The site on this Smr/MutS family protein from a Bacteroidia bacterium poses a mixed chemical problem. Its helices display a run of acidic side chains, while basic residues, a histidine and hydrophobic patches share the same surface. An antibody Fv must accommodate both signs of charge as well as the nonpolar groups.

Target sequence, possibly a single domain of the protein: MGKLKLDLHDIYNNTKAIDKALEEIFEEAVEKKIKEVEIIPGKGSGQLRKKVHRFLQKPHIRPLYHRIVNDAKNHGRLFVYFKFK

Starting Fv: VH: QVQLQQSGPELVRPGASVKISCKASGYTFPGYLMNWVKQRPGQGLEWIGWIFPDTGETKYNEKFKGKATLTVDKSSSTAFMQLSSLTSEDSAVYFCATFFLFRKSYWGQGTTVTVSS VL: DIVMTQAAFSNPVTLGTSASISCRSSKSLVDSDGNTYLYWYLQRPGQSPQLLIYRVSNRASGVPDRFSGSGSGTDFALRISRVEAEDVGVYYCGQALQLPITFGTGTKLELK

Here is the predicted structure of the unmutated complex.
């Protein structure tokens, strides 16, 4: 299976839990050689979506993945693509 | 378990080059940054740079540009650091380390480089 | 570059008492994501460094709860309650807010 999903909307107000979840899904994706991670920050004010994008742009995170695709039709999700496969 | 096994100590002359290896096991080598750190006797730690083994992309501390060259061999899960134009300032212990996402760390045992005339 | 400042020595401590090690950064380590990128490492004699604390106050896996981190902005501390013999070594703070990654010069903890 080349896909994982991370749904953040149940923990949207818990910054430590969000950071931990993002880091854990990245570790899982790498260890299981997952091609695609779907991240669902939800549709609220867009603040969590911005936080996820800031995480993805950090210098130690950006090299770990190939690209990000934002879902233009469903603003409550984005996709992170890894290159191992 | 995660292990980083470095090559043995090096005694080299000024002006020479040396290449240190770091063999990784116990994790997905291509998927995490490999860092290199310098420690001089009685001094602290200096970050040299990192390489992403999957793509070969590197970032260097400006102090080490031109001094250190980072490479990998993905097929053997081995990272390398070459130090060129050695001087006494390069005498140190050099570590490879994976910080994963800066929540864990695993370090090699260190490689002592001694530059003597 | 962000300069990390530590005192070279802590006062020698008696087993079972507490110790505190300070670290100061030349620039705030708070990022726009709300996290603070301050880390603590221990290097025991003859060993490689090991991560104790990540992002100010989170213990790395396997690190005893007698280690705790605190601080904000530019001023940080590592506290060790009930110091044990295995806690002897050099403690480094480090930052990963920006490249280059930088470390303090280390604070040596010694037993009386």
């Amino acid at each position: 299976m080349g896909k994982l999903k991370l749904d953040l909307h149940d923990i949207y107000n818990n910054t430590k839990a969000i950071d931990k979840a993002l880091e854990e899904i990245f570790e899982e994706a790498v260890e299981k050689k997952i091609k695609e991670v779907e991240i669902i920050p939800g549709k609220g004010s867009g603040q969590l979506r911005k936080k996820v994008h800031r995480f993805l742009q950090k210098p130690h995170i950006r090299p770990l993945y190939h690209r990000i695709v934002n879902d233009a039709k469903n603003h409550g999700r984005l996709f992170v693509y890894f290159k191992f496969k | 378990q995660v292990q980083l096994q470095q090559s043995g100590p090096e005694l080299v002359r000024p002006g020479a080059s040396v290449k240190i290896s770091c063999k990784a096991s116990g994790y997905t080598f291509p998927g995490y940054l490999m860092n290199w750190v310098k420690q001089r006797p009685g001094q602290g730690l200096e970050w040299i740079g990192w390489i992403f083994p999957d793509t070969g992309e590197t970032k260097y501390n400006e102090k080490f540009k031109g001094k250190a060259t980072l490479t990998v061999d993905k097929s053997s899960s081995t990272a390398f650091m070459q130090l060129s134009s050695l001087t006494s300032e390069d005498s140190a212990v050099y570590f490879c380390a994976t910080f994963f996402l800066f929540r864990k760390s695993y370090w090699g045992q260190g490689t002592t480089v001694t530059v003597s005339s | 570059d962000i300069v990390m400042t530590q005192a070279a020595f802590s006062n020698p401590v008696t087993l079972g008492t507490s110790a505190s090690i300070s670290c100061r950064s030349s620039k705030s380590l708070v990022d726009s994501d709300g996290n603070t990128y301050l880390y603590w490492y221990l290097q025991r004699p003859g060993q490689s460094p090991q991560l104790l604390i990540y992002r100010v106050s989170n213990r790395a896996s396997g690190v005893p709860d007698r280690f705790s981190g605190s601080g904000s902005g530019t001023d940080f501390a590592l506290r060790i309650s009930r110091v044990e013999a295995e806690d002897v070594g050099v403690y480094y703070c480090g930052q990963a807010l920006q490249l280059p990654i930088t470390f303090g010069t280390g604070t040596k903890l010694e037993l009386k």

All structures and changes in binding described here come from computational prediction, and none from laboratory measurement. Binder residues carry the prefix HC (heavy chain) or LC (light chain), and residues without a prefix belong to the target. Numbering is sequential along each chain. Each mutant is built on the current lead and compared with it, beginning with the starting Fv.

## HC F52W

HC F52W, in CDR-H2, is predicted to be deleterious. The original phenylalanine rests against the target's P63 and L64, whereas the tryptophan mutant cannot be placed reliably. The larger indole may fit this hydrophobic patch poorly, and HC F52 is kept.

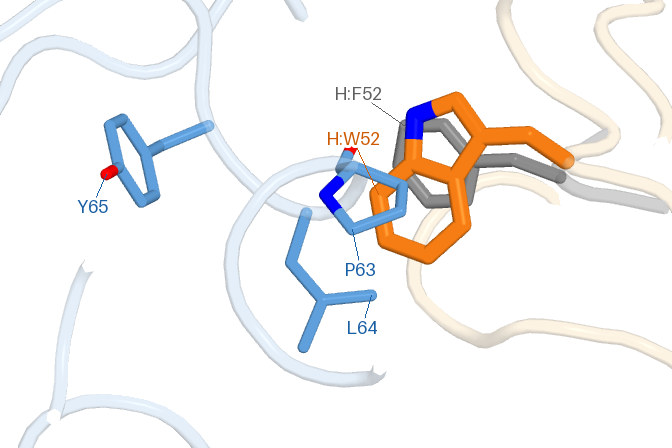
HC F52W overlaid on the earlier pose near P63, L64 and Y65, with the old side chain gray, the new one orange and target residues blue. In every panel, a dashed line is a polar contact in that particular model; the discussion ignores those that don't recur across predictions.

## HC G31L

The modelled interaction gets weaker with HC G31L. This CDR-H1 glycine only grazes V30, L64 and F84. Although those nonpolar neighbours might seem to suit leucine, the mutant has no well-defined binding mode. The position may lack room for a side chain, or the loop may need the backbone freedom of glycine. The starting Fv remains the current lead.

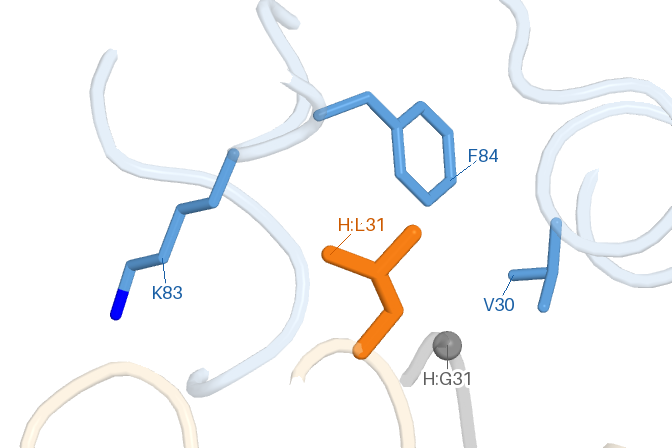
HC G31L with target residues V30, K83 and F84.

## HC L33W

HC L33W, also in CDR-H1, is predicted to be beneficial and is carried forward. Leucine lies against H60 and P63; tryptophan keeps these contacts and adds a hydrogen bond to the P59 backbone. The indole offers both a broad packing face and an NH donor, which plausibly suits this target loop.

The surroundings also adjust. HC L101 gains contact with F26 and H60, while packing is lost between HC W50 and H60, LC Y37 and K58, and LC L99 and P59.

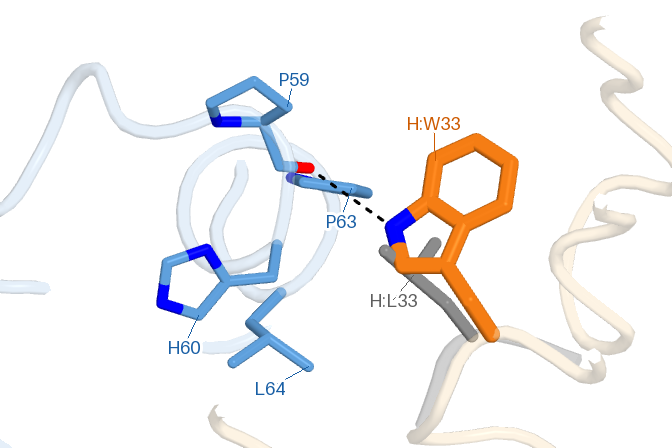
HC L33W with target residues P59, H60, P63 and L64.

## LC N35H

With LC N35H, the modelled interaction becomes much weaker, and the mutation is dropped. The CDR-L1 asparagine forms a hydrogen bond to D19 on a target helix. Histidine can also donate hydrogen bonds, but its bulkier ring may not meet the same geometry. The mutant's placement is too uncertain to confirm this.

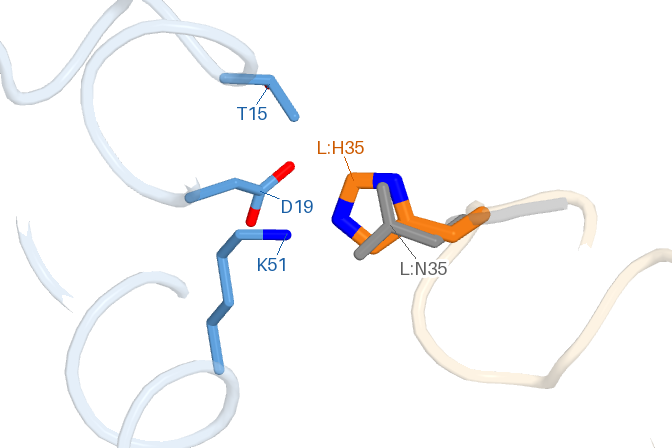
LC N35H with target residues T15, D19 and K51.

## HC F102G

HC F102G strengthens the modelled interaction and joins HC L33W in the current lead. The CDR-H3 phenylalanine sits against H60, while glycine makes no persistent target contact. However, the backbone of neighbouring HC L101 now forms a hydrogen bond to H60, and a backbone hydrogen bond between LC D33 and K51 disappears. Removing the ring may let the loop settle against the histidine, trading side-chain packing for a polar main-chain contact.

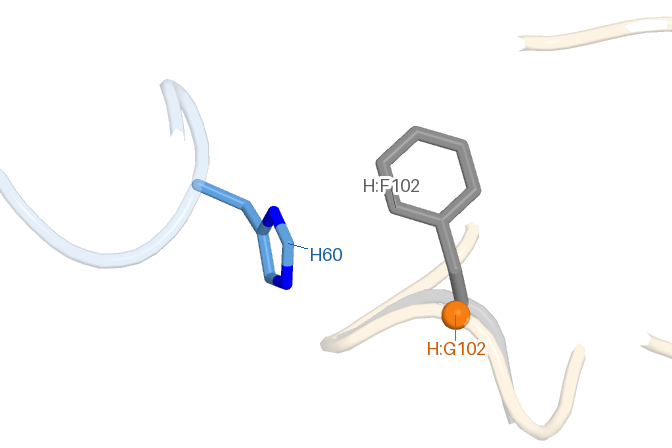
HC F102G with target residue H60.

## HC W33P

HC W33P is predicted to be strongly deleterious. In the current lead, the tryptophan hydrogen-bonds to the P59 backbone and leans on H60; with proline, no dependable complex emerges. Proline lacks the indole donor, has less reach than either tryptophan or leucine, and restricts the backbone, any of which could contribute. Tryptophan stays.

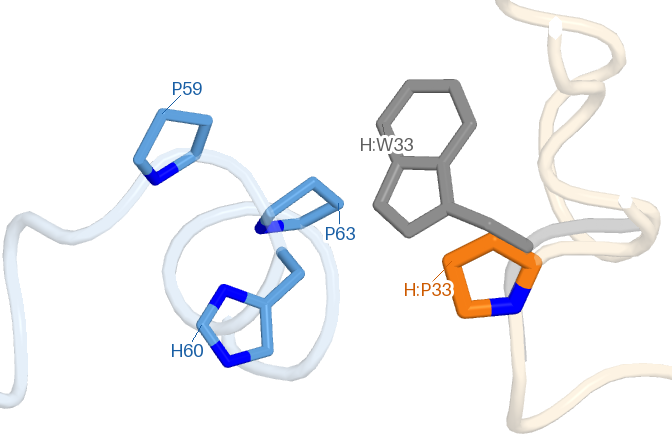
HC W33P with target residues P59, H60 and P63.

## HC G31A

A much weaker modelled interaction follows from HC G31A, so glycine is retained. It lies at the edge of contact with V30 and L64, and the alanine mutant's position on the target is unresolved. Since both a methyl group and the larger leucine side chain are disfavored, the likely requirement is glycine itself, for either its backbone conformation or its minimal size.

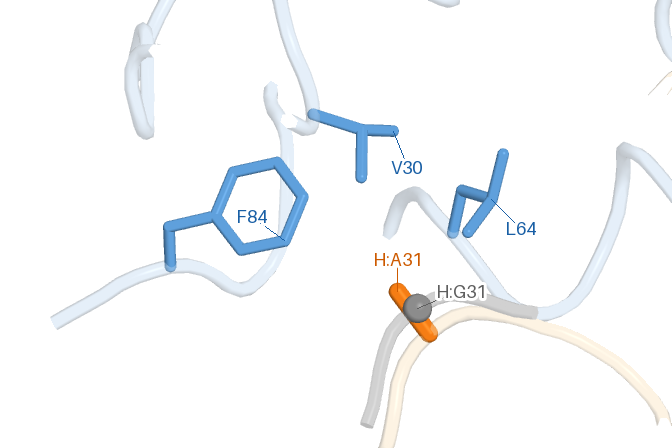
HC G31A with target residues V30, L64 and F84.

## HC K104N

The prediction for HC K104N, in CDR-H3, is strongly deleterious. Lysine forms a salt bridge with E27 on the acidic helix, and the mutant yields no trustworthy pose. Shorter and uncharged, asparagine probably cannot replace that ion pair. The current lead keeps its lysine.

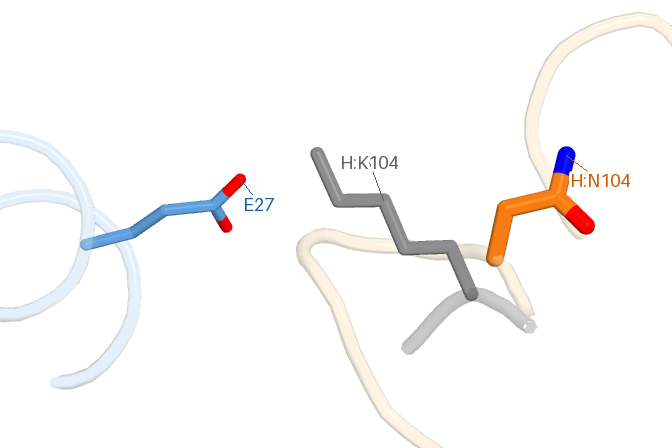
HC K104N overlaid on the earlier pose, with target residue E27.

## LC D33V

LC D33V greatly weakens the modelled interaction and is not adopted. The CDR-L1 aspartate lies against K58 and forms a salt bridge with it. No reliable arrangement is found with valine, which would put a nonpolar group beside the lysine. Charge pairing therefore appears to matter on the basic side of the site too.

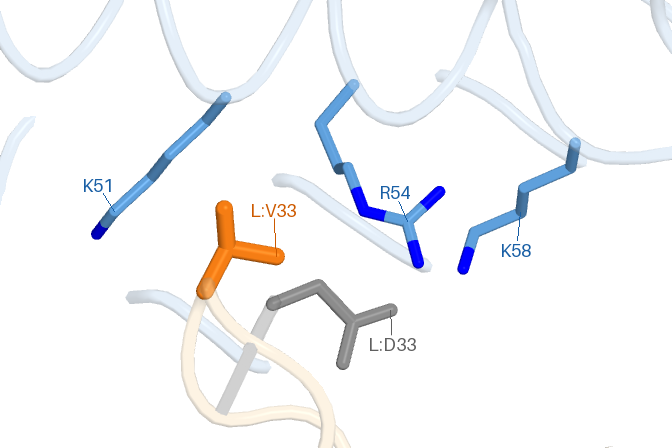
LC D33V with target residues K51, R54 and K58.

## HC Y32V

HC Y32V is predicted to be highly deleterious, leaving the current lead unchanged. This CDR-H1 tyrosine covers V30 and E31 and hydrogen-bonds to the latter. The mutant's contacts cannot be assigned, but valine has neither the ring nor the hydroxyl and presumably fills neither role.

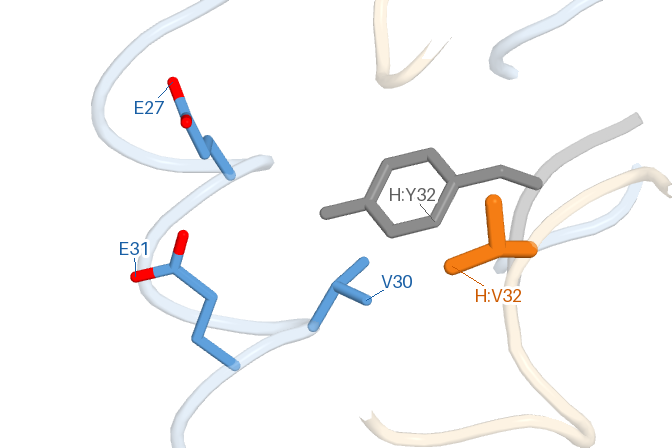
HC Y32V with target residues E27, V30 and E31.

## HC F29I

The modelled interaction gets far weaker with HC F29I, and phenylalanine is retained. HC F29 has no consistent contact with the target and the mutant has no settled pose, so contacts do not explain the result. This residue commonly points into the antibody domain, and it may support the shape of CDR-H1.

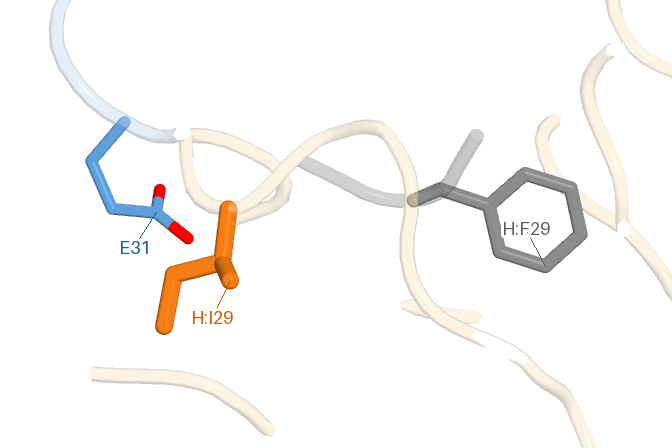
HC F29I overlaid on the earlier pose, with target residue E31.

## HC R103S

HC R103S is predicted to be beneficial and enters the current lead. The CDR-H3 arginine lies along E23 and E24 and forms salt bridges with both, whereas serine simply hydrogen-bonds to E23. Elsewhere, LC D33 gains packing against R54, and LC S57 gains a hydrogen bond to K16. The smaller residue may allow the light chain to seat more favorably. Exposed salt bridges also carry costs in desolvation and side-chain ordering, so they can be worth less than they appear.

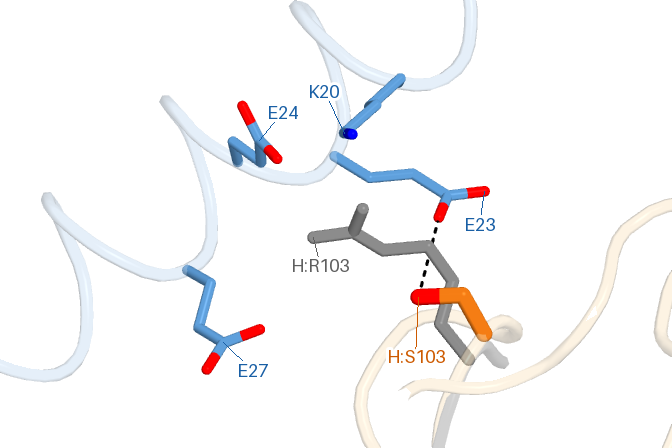
HC R103S with target residues K20, E23, E24 and E27.

## HC F52L

HC F52L makes the modelled interaction much weaker and is discarded. Phenylalanine spans P63 and L64, while leucine reaches only P63. Together with the tryptophan result on the starting Fv, this suggests that the patch favors the size and flat shape of a phenyl ring over hydrophobicity alone.

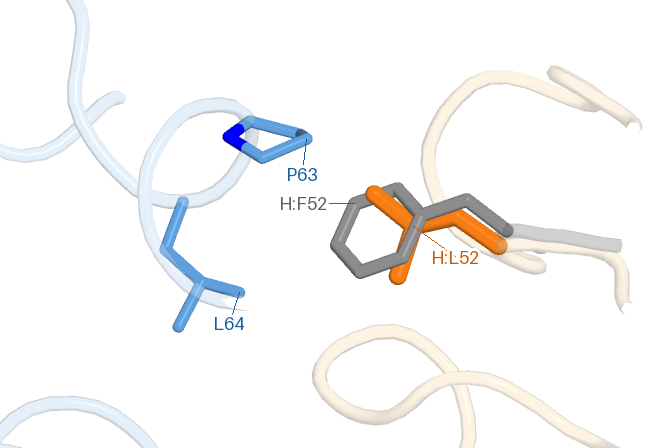
HC F52L with target residues P63 and L64.

## HC F100K

The modelled interaction gets stronger with HC F100K, which is carried forward. The CDR-H3 phenylalanine rests on E27 without complementing its charge. Lysine preserves that packing and adds salt bridges to E27 and E31. Its methylene chain probably stands in for the ring while its amine engages the acidic helix.

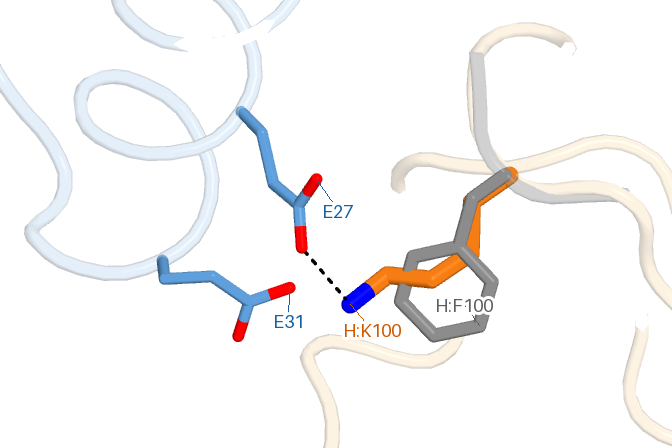
HC F100K with target residues E27 and E31.

## HC P30T

HC P30T is predicted to be essentially neutral, and the current lead keeps proline. This CDR-H1 residue only brushes F84, and threonine makes no lasting target contact. Neither side chain appears to contribute much to the interface.

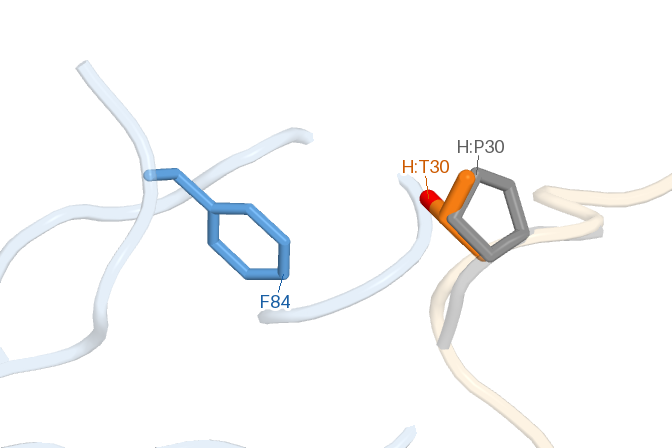
HC P30T with target residue F84.

## Final design and target preferences

The best design is HC L33W + F100K + F102G + R103S, with the light chain unchanged. Its modelled interaction is far stronger than that of the starting Fv, and its interface is predicted with confidence.

Final Fv: VH: QVQLQQSGPELVRPGASVKISCKASGYTFPGYWMNWVKQRPGQGLEWIGWIFPDTGETKYNEKFKGKATLTVDKSSSTAFMQLSSLTSEDSAVYFCATFKLGSKSYWGQGTTVTVSS VL: DIVMTQAAFSNPVTLGTSASISCRSSKSLVDSDGNTYLYWYLQRPGQSPQLLIYRVSNRASGVPDRFSGSGSGTDFALRISRVEAEDVGVYYCGQALQLPITFGTGTKLELK

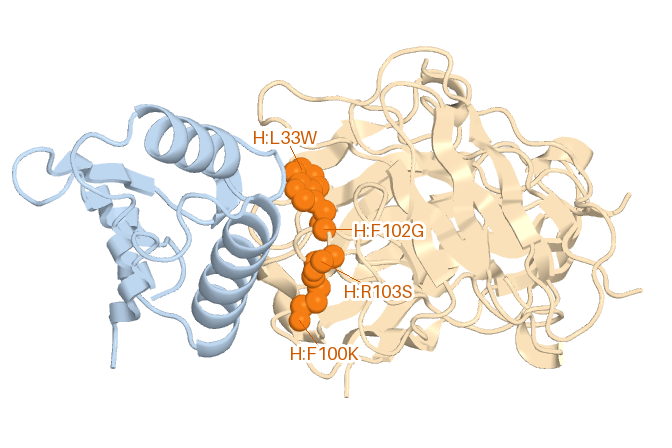
The final complex, with the target pale blue, the binder pale orange and side chains that differ from the start shown as orange spheres.

Along the acidic helix, the predictions favor well-placed cations and hydrogen-bond donors. HC K100 pairs with E27 and E31, HC K104 with E27, and LC R55 with E23. HC T28 and HC Y32 combine packing on V30 with hydrogen bonds to E31, and LC N35 engages D19. Positive charge is not preferred everywhere, since the small, polar HC S103 fares better than arginine opposite E23. On the basic side, the carboxylates of LC D31 and LC D33 pair with K58, assisted by LC Y37.

Around P59 to L64, the predictions favor specific aromatic shapes: tryptophan at HC 33, which both packs and donates a hydrogen bond, and phenylalanine at HC 52. Glycine is preferred at HC 102, beside an HC L101 that contacts F26, E27, H60 and I61. They disfavor adding a side chain at HC 31, replacing the rings at HC 29, 32, 33 or 52 with the aliphatic residues tried, enlarging HC F52 or LC N35, and removing the charge of HC K104 or LC D33.